Ranking minibinder variants against a DUF2218 protein

The target is a DUF2218 domain-containing protein from Alphaproteobacteria.

Target sequence: MLKQTVTACGAKLACQVDWMGPKTGQMELDMPVSTSTVATAHASKYLQQLCKHWSHKFAVEFTAEHGRVPFSDTAEVTFAADANALHVTLSVAEPSQLERYETVVADHLKRFAFREELHITWNT

Starting binder sequence: MTFEEMYEILEEYMTEEDLEDLREYVEEIRQEKGERAAYYFLARQYVFMVYNPPLDPELLRELFLAVVNQ

This is the structural model for those sequences.
């Protein structure tokens, strides 16, 4: 509800309801989230390959260190790469679809990593 | 399809770095296991990258066979 600072307003809010507009993304936070930290020395390489691959179908934005792939209005994956790992965050509004998206992302990673075996474990 | 026809199309689906690495790996397979093994490996990568199929082993197999039987 509300645009004000997140304070502990014991009394006031009273109301309300009122407004939480700049936190529109908060309403999407009811979405299930699944994360994975994939150990690899080649995280940036895989991030860029995944993002280029999906740019054919989705409005992807990425750099060498960060990527975002919006599969739909209700499902997206983000990537963050550092020297030791690729950090994957998958957000999917329908819990029944989460495992399917996890499988899609993991399979793509493993296919692009044709020289090494990636170990991918999801935390939901 | 030929090796080079697949590589040419893959340029639209892979970064330059990854495509160069793929070419090197395919050549390693060719030298170690022969041209047919290298071709089948490349065709599997091609099917995955170009068709982006659902995770369905039978569909992937059908697409792979379509590529290699041309």
């Amino acid at each position: 509800m509300l645009k004000q600072t997140v304070t502990a307003c014991g009394a006031k809010l009273a109301c309300q309801v009122d407004w939480m507009g700049p936190k529109t993304g908060q309403m999407e936070l009811d979405m299930p989230v699944s994360t994975s930290t994939v150990a690899t020395a080649h995280a940036s390489k895989y991030l860029q390959q995944l993002c280029k691959h999906w740019s054919h179908k989705f409005a992807v934005e990425f750099t060498a260190e960060h990527g975002r792939v919006p599969f739909s209005d209700t499902a997206e994956v983000t990537f963050a790469a550092d020297a030791n790992a690729l950090h994957v965050t998958l957000s999917v509004a329908e819990p029944s679809q989460l495992e399917r998206y996890e499988t899609v992302v993991a399979d793509h990673l493993k296919r692009f990593a044709f020289r090494e075996e990636l170990h991918i474990t999801w935390n939901t | 399809m030929t090796f080079e026809e697949m590589y040419e199309i893959l340029e639209e689906y892979m970064t330059e770095e990854d495509l160069e690495d793929l070419r090197e790996y395919v050549e390693e397979i060719r030298q170690e296991k022969g041209e047919r093994a290298a071709y089948y490996f490349l065709a599997r990568q091609y099917v995955f990258m170009v068709y982006n199929p659902p995770l369905d082993p039978e569909l992937l197999r059908e697409l792979f066979l379509a590529v290699v039987n041309q």

All structures and binding effects here are computed estimates that still need experimental confirmation.

Trial 1. Does D21N+E28N weaken or strengthen the starting binder's association with the target?

Prediction: It weakens it greatly, so the start remains the running best. In the binder's second helix, D21 forms salt bridges with target K45 and R115, and E28 with R115. The variant cannot be placed reliably, but losing two negative charges beside this positive patch is a plausible cause.

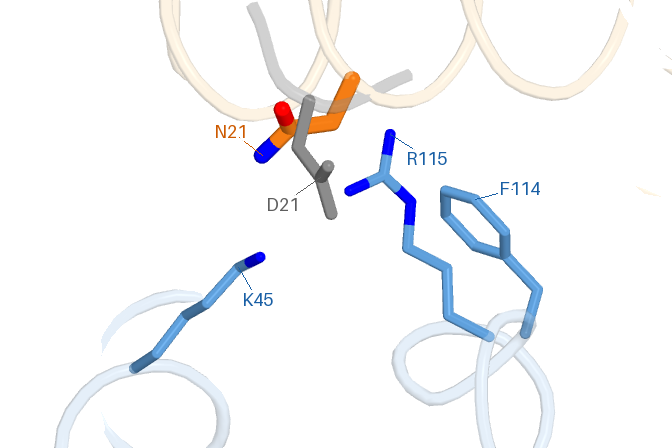
D21N, with the old side chain gray, the new one orange, and target K45, F114 and R115 blue. Throughout, dashed lines are the polar contacts of just the one model drawn; the text follows the consensus of the predictions, so the two can differ.

Trial 2. Does Y13F do anything to binding at all?

Prediction: Not really, and it is not kept. Y13, in the binder's first helix, rests against target H56 and makes a backbone hydrogen bond to target Q49. Phenylalanine holds neither contact and nearby backbone bonds disappear, though a new hydrogen bond from binder D18 to target Q49 may compensate.

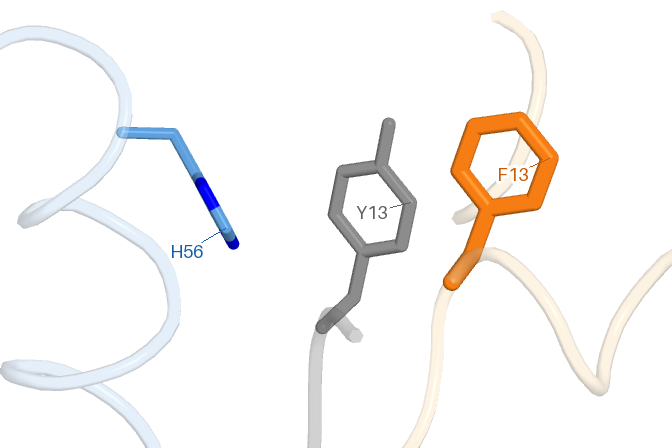
Y13F beside target H56.

Trial 3. Does L60Y enhance binding to the target?

Prediction: No, binding is essentially unaltered, and leucine stays. L60, in the binder's fourth helix, only grazes target R111. Tyrosine lies against that arginine and hydrogen-bonds to it, but backbone bonds from the binder's first helix are lost, perhaps cancelling the gain.

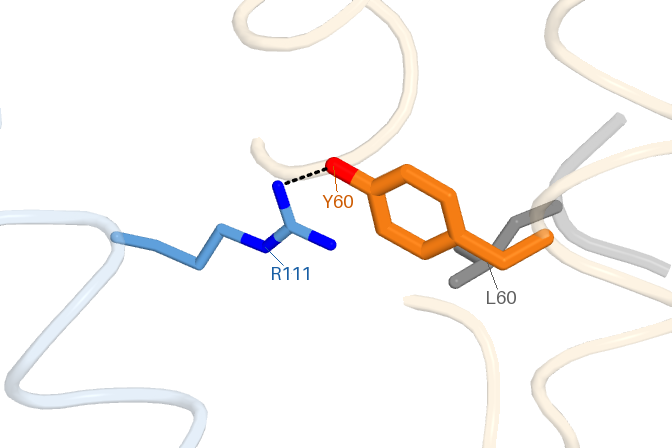
L60Y beside target R111.

Trial 4. Following Y25W, how does the binder compare with the running best?

Prediction: It binds worse, so tyrosine stays. Y25, in the binder's second helix, sits against target F114 and R115. The larger tryptophan may fit poorly there, although the modelled complex is too uncertain to show this.

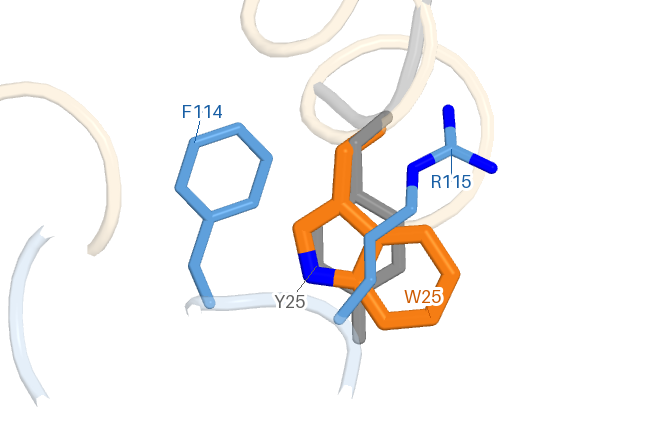
Y25W with target F114 and R115.

Trial 5. Does E24W weaken or strengthen the association?

Prediction: It weakens it and is set aside. E24, also in the binder's second helix, has only marginal contact with target R115. An acid probably suits that positive neighbour better than a bulky ring, but there is no dependable structure of the variant to check.

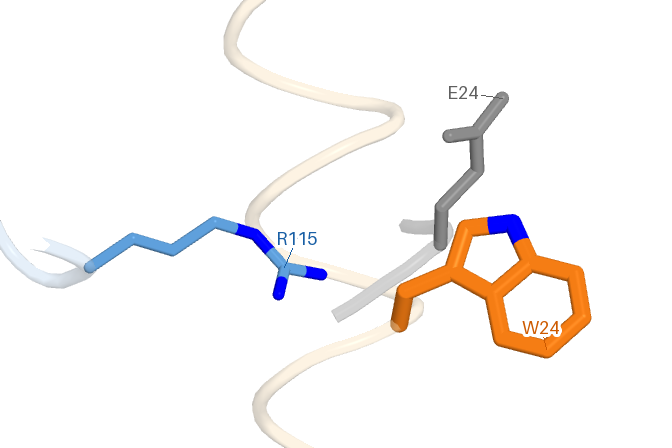
E24W near target R115.

Trial 6. Does Y13I+E28W have any effect on binding?

Prediction: Not really, and neither change is kept. Binder position 13 loses its contacts with target Q49 and H56, and position 28 its salt bridge with target R115. Neither replacement engages the target consistently, suggesting that those contacts are dispensable.

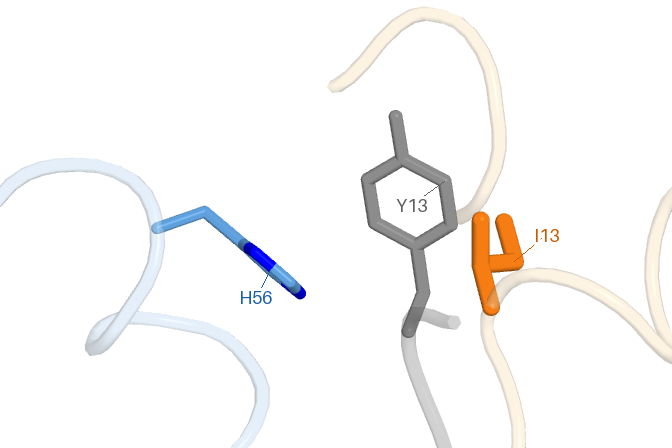
Y13I beside target H56.

Trial 7. Does M49T enhance binding?

Prediction: Yes, it enhances binding and becomes the running best. In the binder's third helix, both methionine and threonine lie against target F112. The shorter side chain may fit more comfortably, but the contacts do not explain the gain.

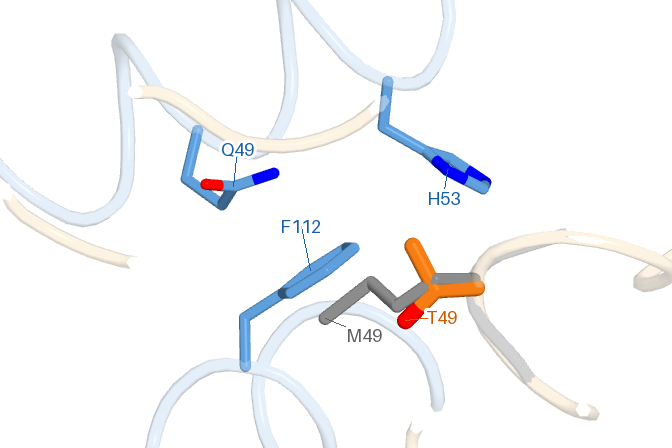
M49T with target Q49, H53 and F112.

Trial 8. Following N52D, how does the binder compare with the running best?

Prediction: It binds better, and N52D is carried forward with M49T. N52, in the loop after the binder's third helix, hydrogen-bonds to target H108. Aspartate keeps that bond, adds one to target H53, and nestles against H53 and K57, forming a salt bridge with the lysine. Adding negative charge with almost no change in shape likely suits this site.

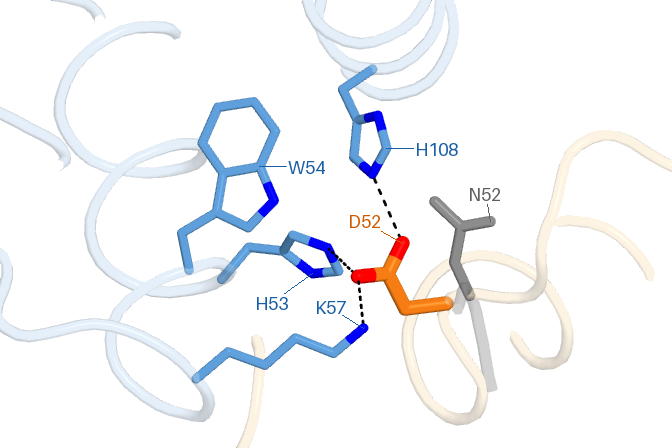
N52D among target H53, W54, K57 and H108.

Trial 9. Does T15E weaken or strengthen the association?

Prediction: It weakens it, so threonine stays. T15, in the loop after the binder's first helix, touches target Q48 and K52 and makes a backbone hydrogen bond to target Q49. Glutamate gains a salt bridge with K52 but gives up the other two partners, and the first helix loses backbone bonds too. Those losses may together outweigh the new charge pair.

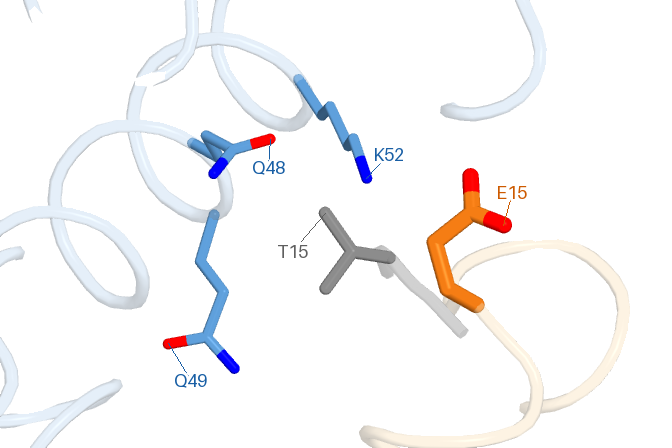
T15E with target Q48, Q49 and K52.

Trial 10. Does E12N+E17W do anything to binding?

Prediction: Not really, and the pair is dropped. Binder position 12, in the first helix, keeps its backbone hydrogen bond to target H56, while position 17, in the second, still leans on target K45. Neither contact seems to require glutamate.

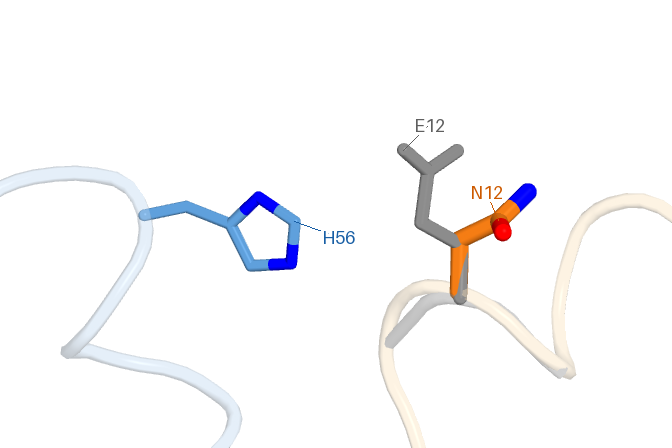
E12N beside target H56.

Trial 11. Does Q45M+L60E enhance binding?

Prediction: Yes, greatly, and both changes join the running best. In the binder's third helix, Q45 hydrogen-bonds to the backbone of target R111, whereas methionine settles against target F112 and F114. Binder E60 turns a glancing contact with R111 into a salt bridge. Covering aromatic rings and pairing opposite charges could both help, and this trial cannot separate them.

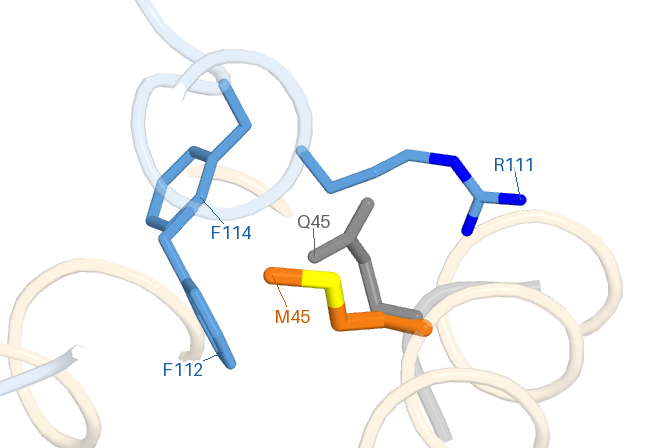
Q45M with target R111, F112 and F114.

Trial 12. Following E60R, how does the binder compare with the running best?

Prediction: It binds worse, so glutamate stays. Binder R60 forms a salt bridge with target D107, but gives up the one with target R111 and brings a positive charge close to it. Exchanging attraction for repulsion there probably accounts for the decline.

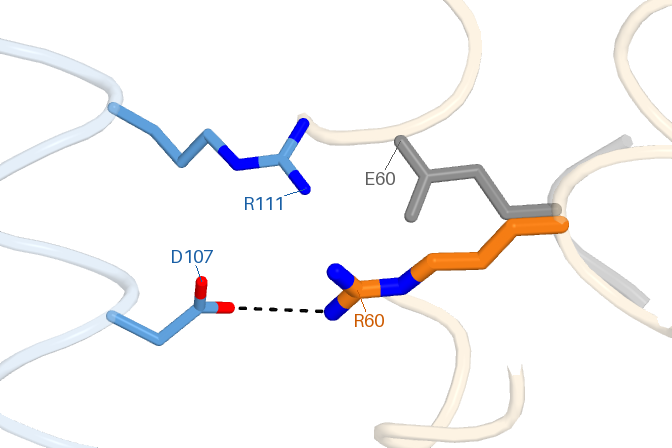
E60R with target D107 and R111.

Trial 13. Does D52Y weaken or strengthen the association?

Prediction: It weakens it greatly and is discarded. Tyrosine in this binder loop still touches target H53 and K57, but lacks aspartate's hydrogen bonds to target H53 and H108 and its salt bridge with K57. Bulk appears to be a poor substitute for these polar interactions.

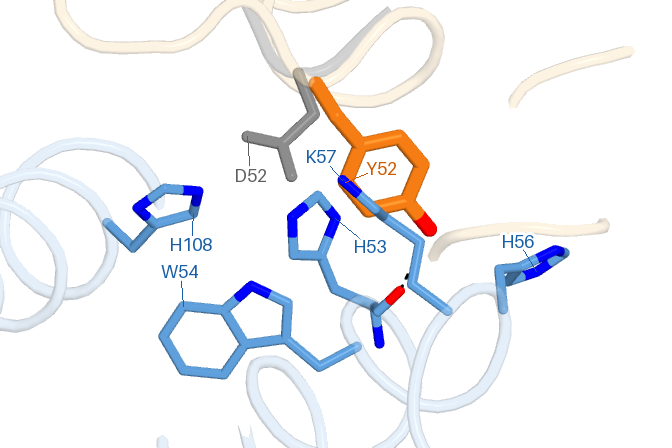
D52Y among target H53, W54, H56, K57 and H108.

Trial 14. Does Y25K make any difference to binding?

Prediction: Not really, and tyrosine stays. Binder K25 still lies along target F114 and R115, despite sharing the arginine's charge. Its flexible carbon chain may stand in for the tyrosine ring more easily than bulky tryptophan can.

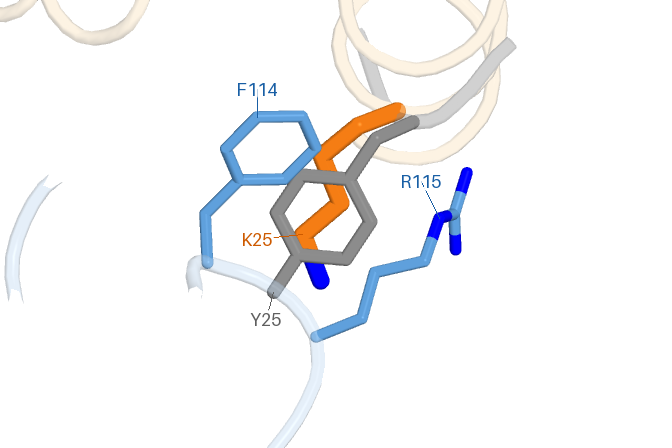
Y25K with target F114 and R115.

Trial 15. Does D18P+M45K enhance binding?

Prediction: No, it reduces binding sharply, and neither change is kept. Binder P18 still touches target K45 and Q49 but loses aspartate's salt bridge with that lysine, and proline may strain the second helix. The binder's own new K45 hydrogen-bonds to the backbone of target R111 and keeps contact with target F114, but loses F112. A charge may be unwelcome beside these rings, though either change could be responsible.

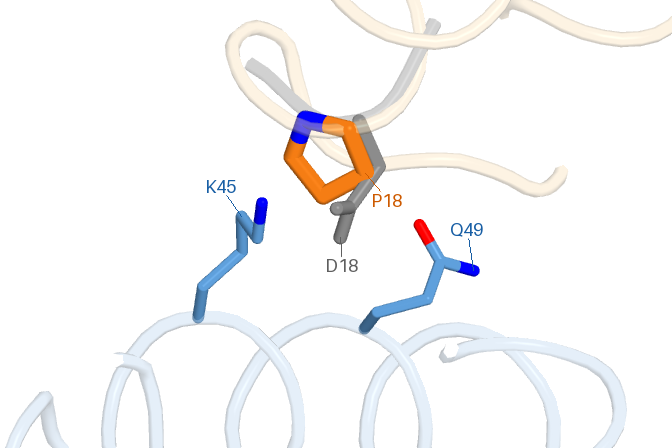
D18P with target K45 and Q49.

Trial 16. Following E12A+D18Y, how does the binder compare with the running best?

Prediction: It binds comparably, and the running best stands. Binder A12 retains the backbone bond to target H56. Binder Y18 loses the salt bridge with target K45 but reaches target F112 and F114, hydrogen-bonding to the F112 backbone. These gains may offset both the missing bridge and some contacts lost by binder D52 and L55.

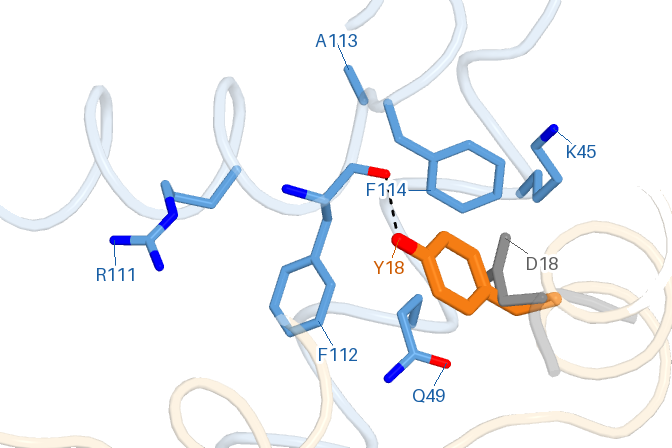
D18Y among target K45, Q49, R111, F112, A113 and F114.

Trial 17. Does E28T weaken or strengthen the association?

Prediction: It does neither and is not kept. Binder T28 gives up the salt bridge with target R115 and finds no lasting contact. This hints that the loss with D21N+E28N owes more to position 21, although D21N is never tried alone.

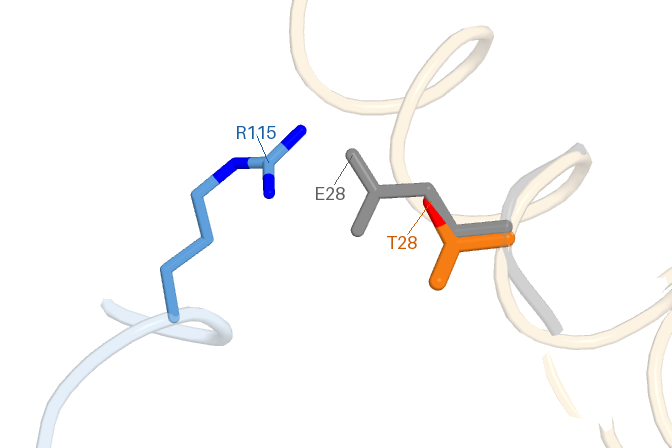
E28T near target R115.

The best design overall carries Q45M+M49T+N52D+L60E and is predicted to bind far better than the start.

Final binder sequence: MTFEEMYEILEEYMTEEDLEDLREYVEEIRQEKGERAAYYFLARMYVFTVYDPPLDPELERELFLAVVNQ

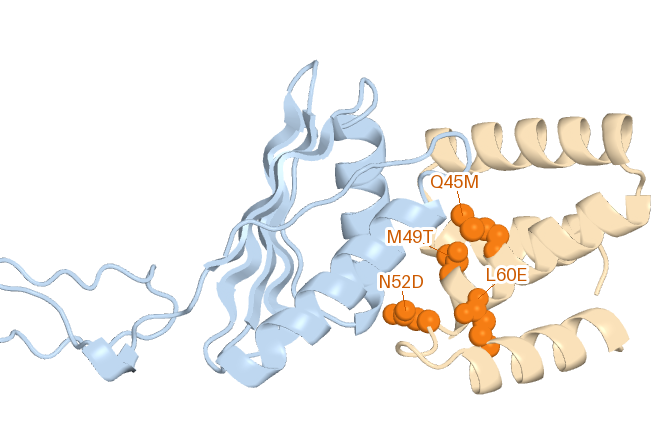
The final complex, with the target pale blue, the binder pale orange, and side chains that differ from the start as orange spheres.

The predictions favor well-placed acids facing the target's basic residues. The clearest case is aspartate at binder position 52, meeting target H53, K57 and H108. They also favor glutamate at binder position 60, opposite target R111, and probably aspartate at 21, between target K45 and R115.

Over target F112 and F114, the favored side chains are uncharged: threonine at binder position 49 and methionine at 45, though the latter's gain is seen only alongside L60E. Binder L22, F41 and F48 also cover this patch but are untested. Threonine is preferred to glutamate at binder position 15, while 12, 13, 17 and 28 tolerate the replacements tried.

In the binder, the predictions argue against tyrosine at 52, arginine at 60, tryptophan at 24 or 25, neutralizing 21 and 28 together, and combining proline at 18 with lysine at 45. An added salt bridge is not enough to improve predicted binding if it displaces more useful contacts.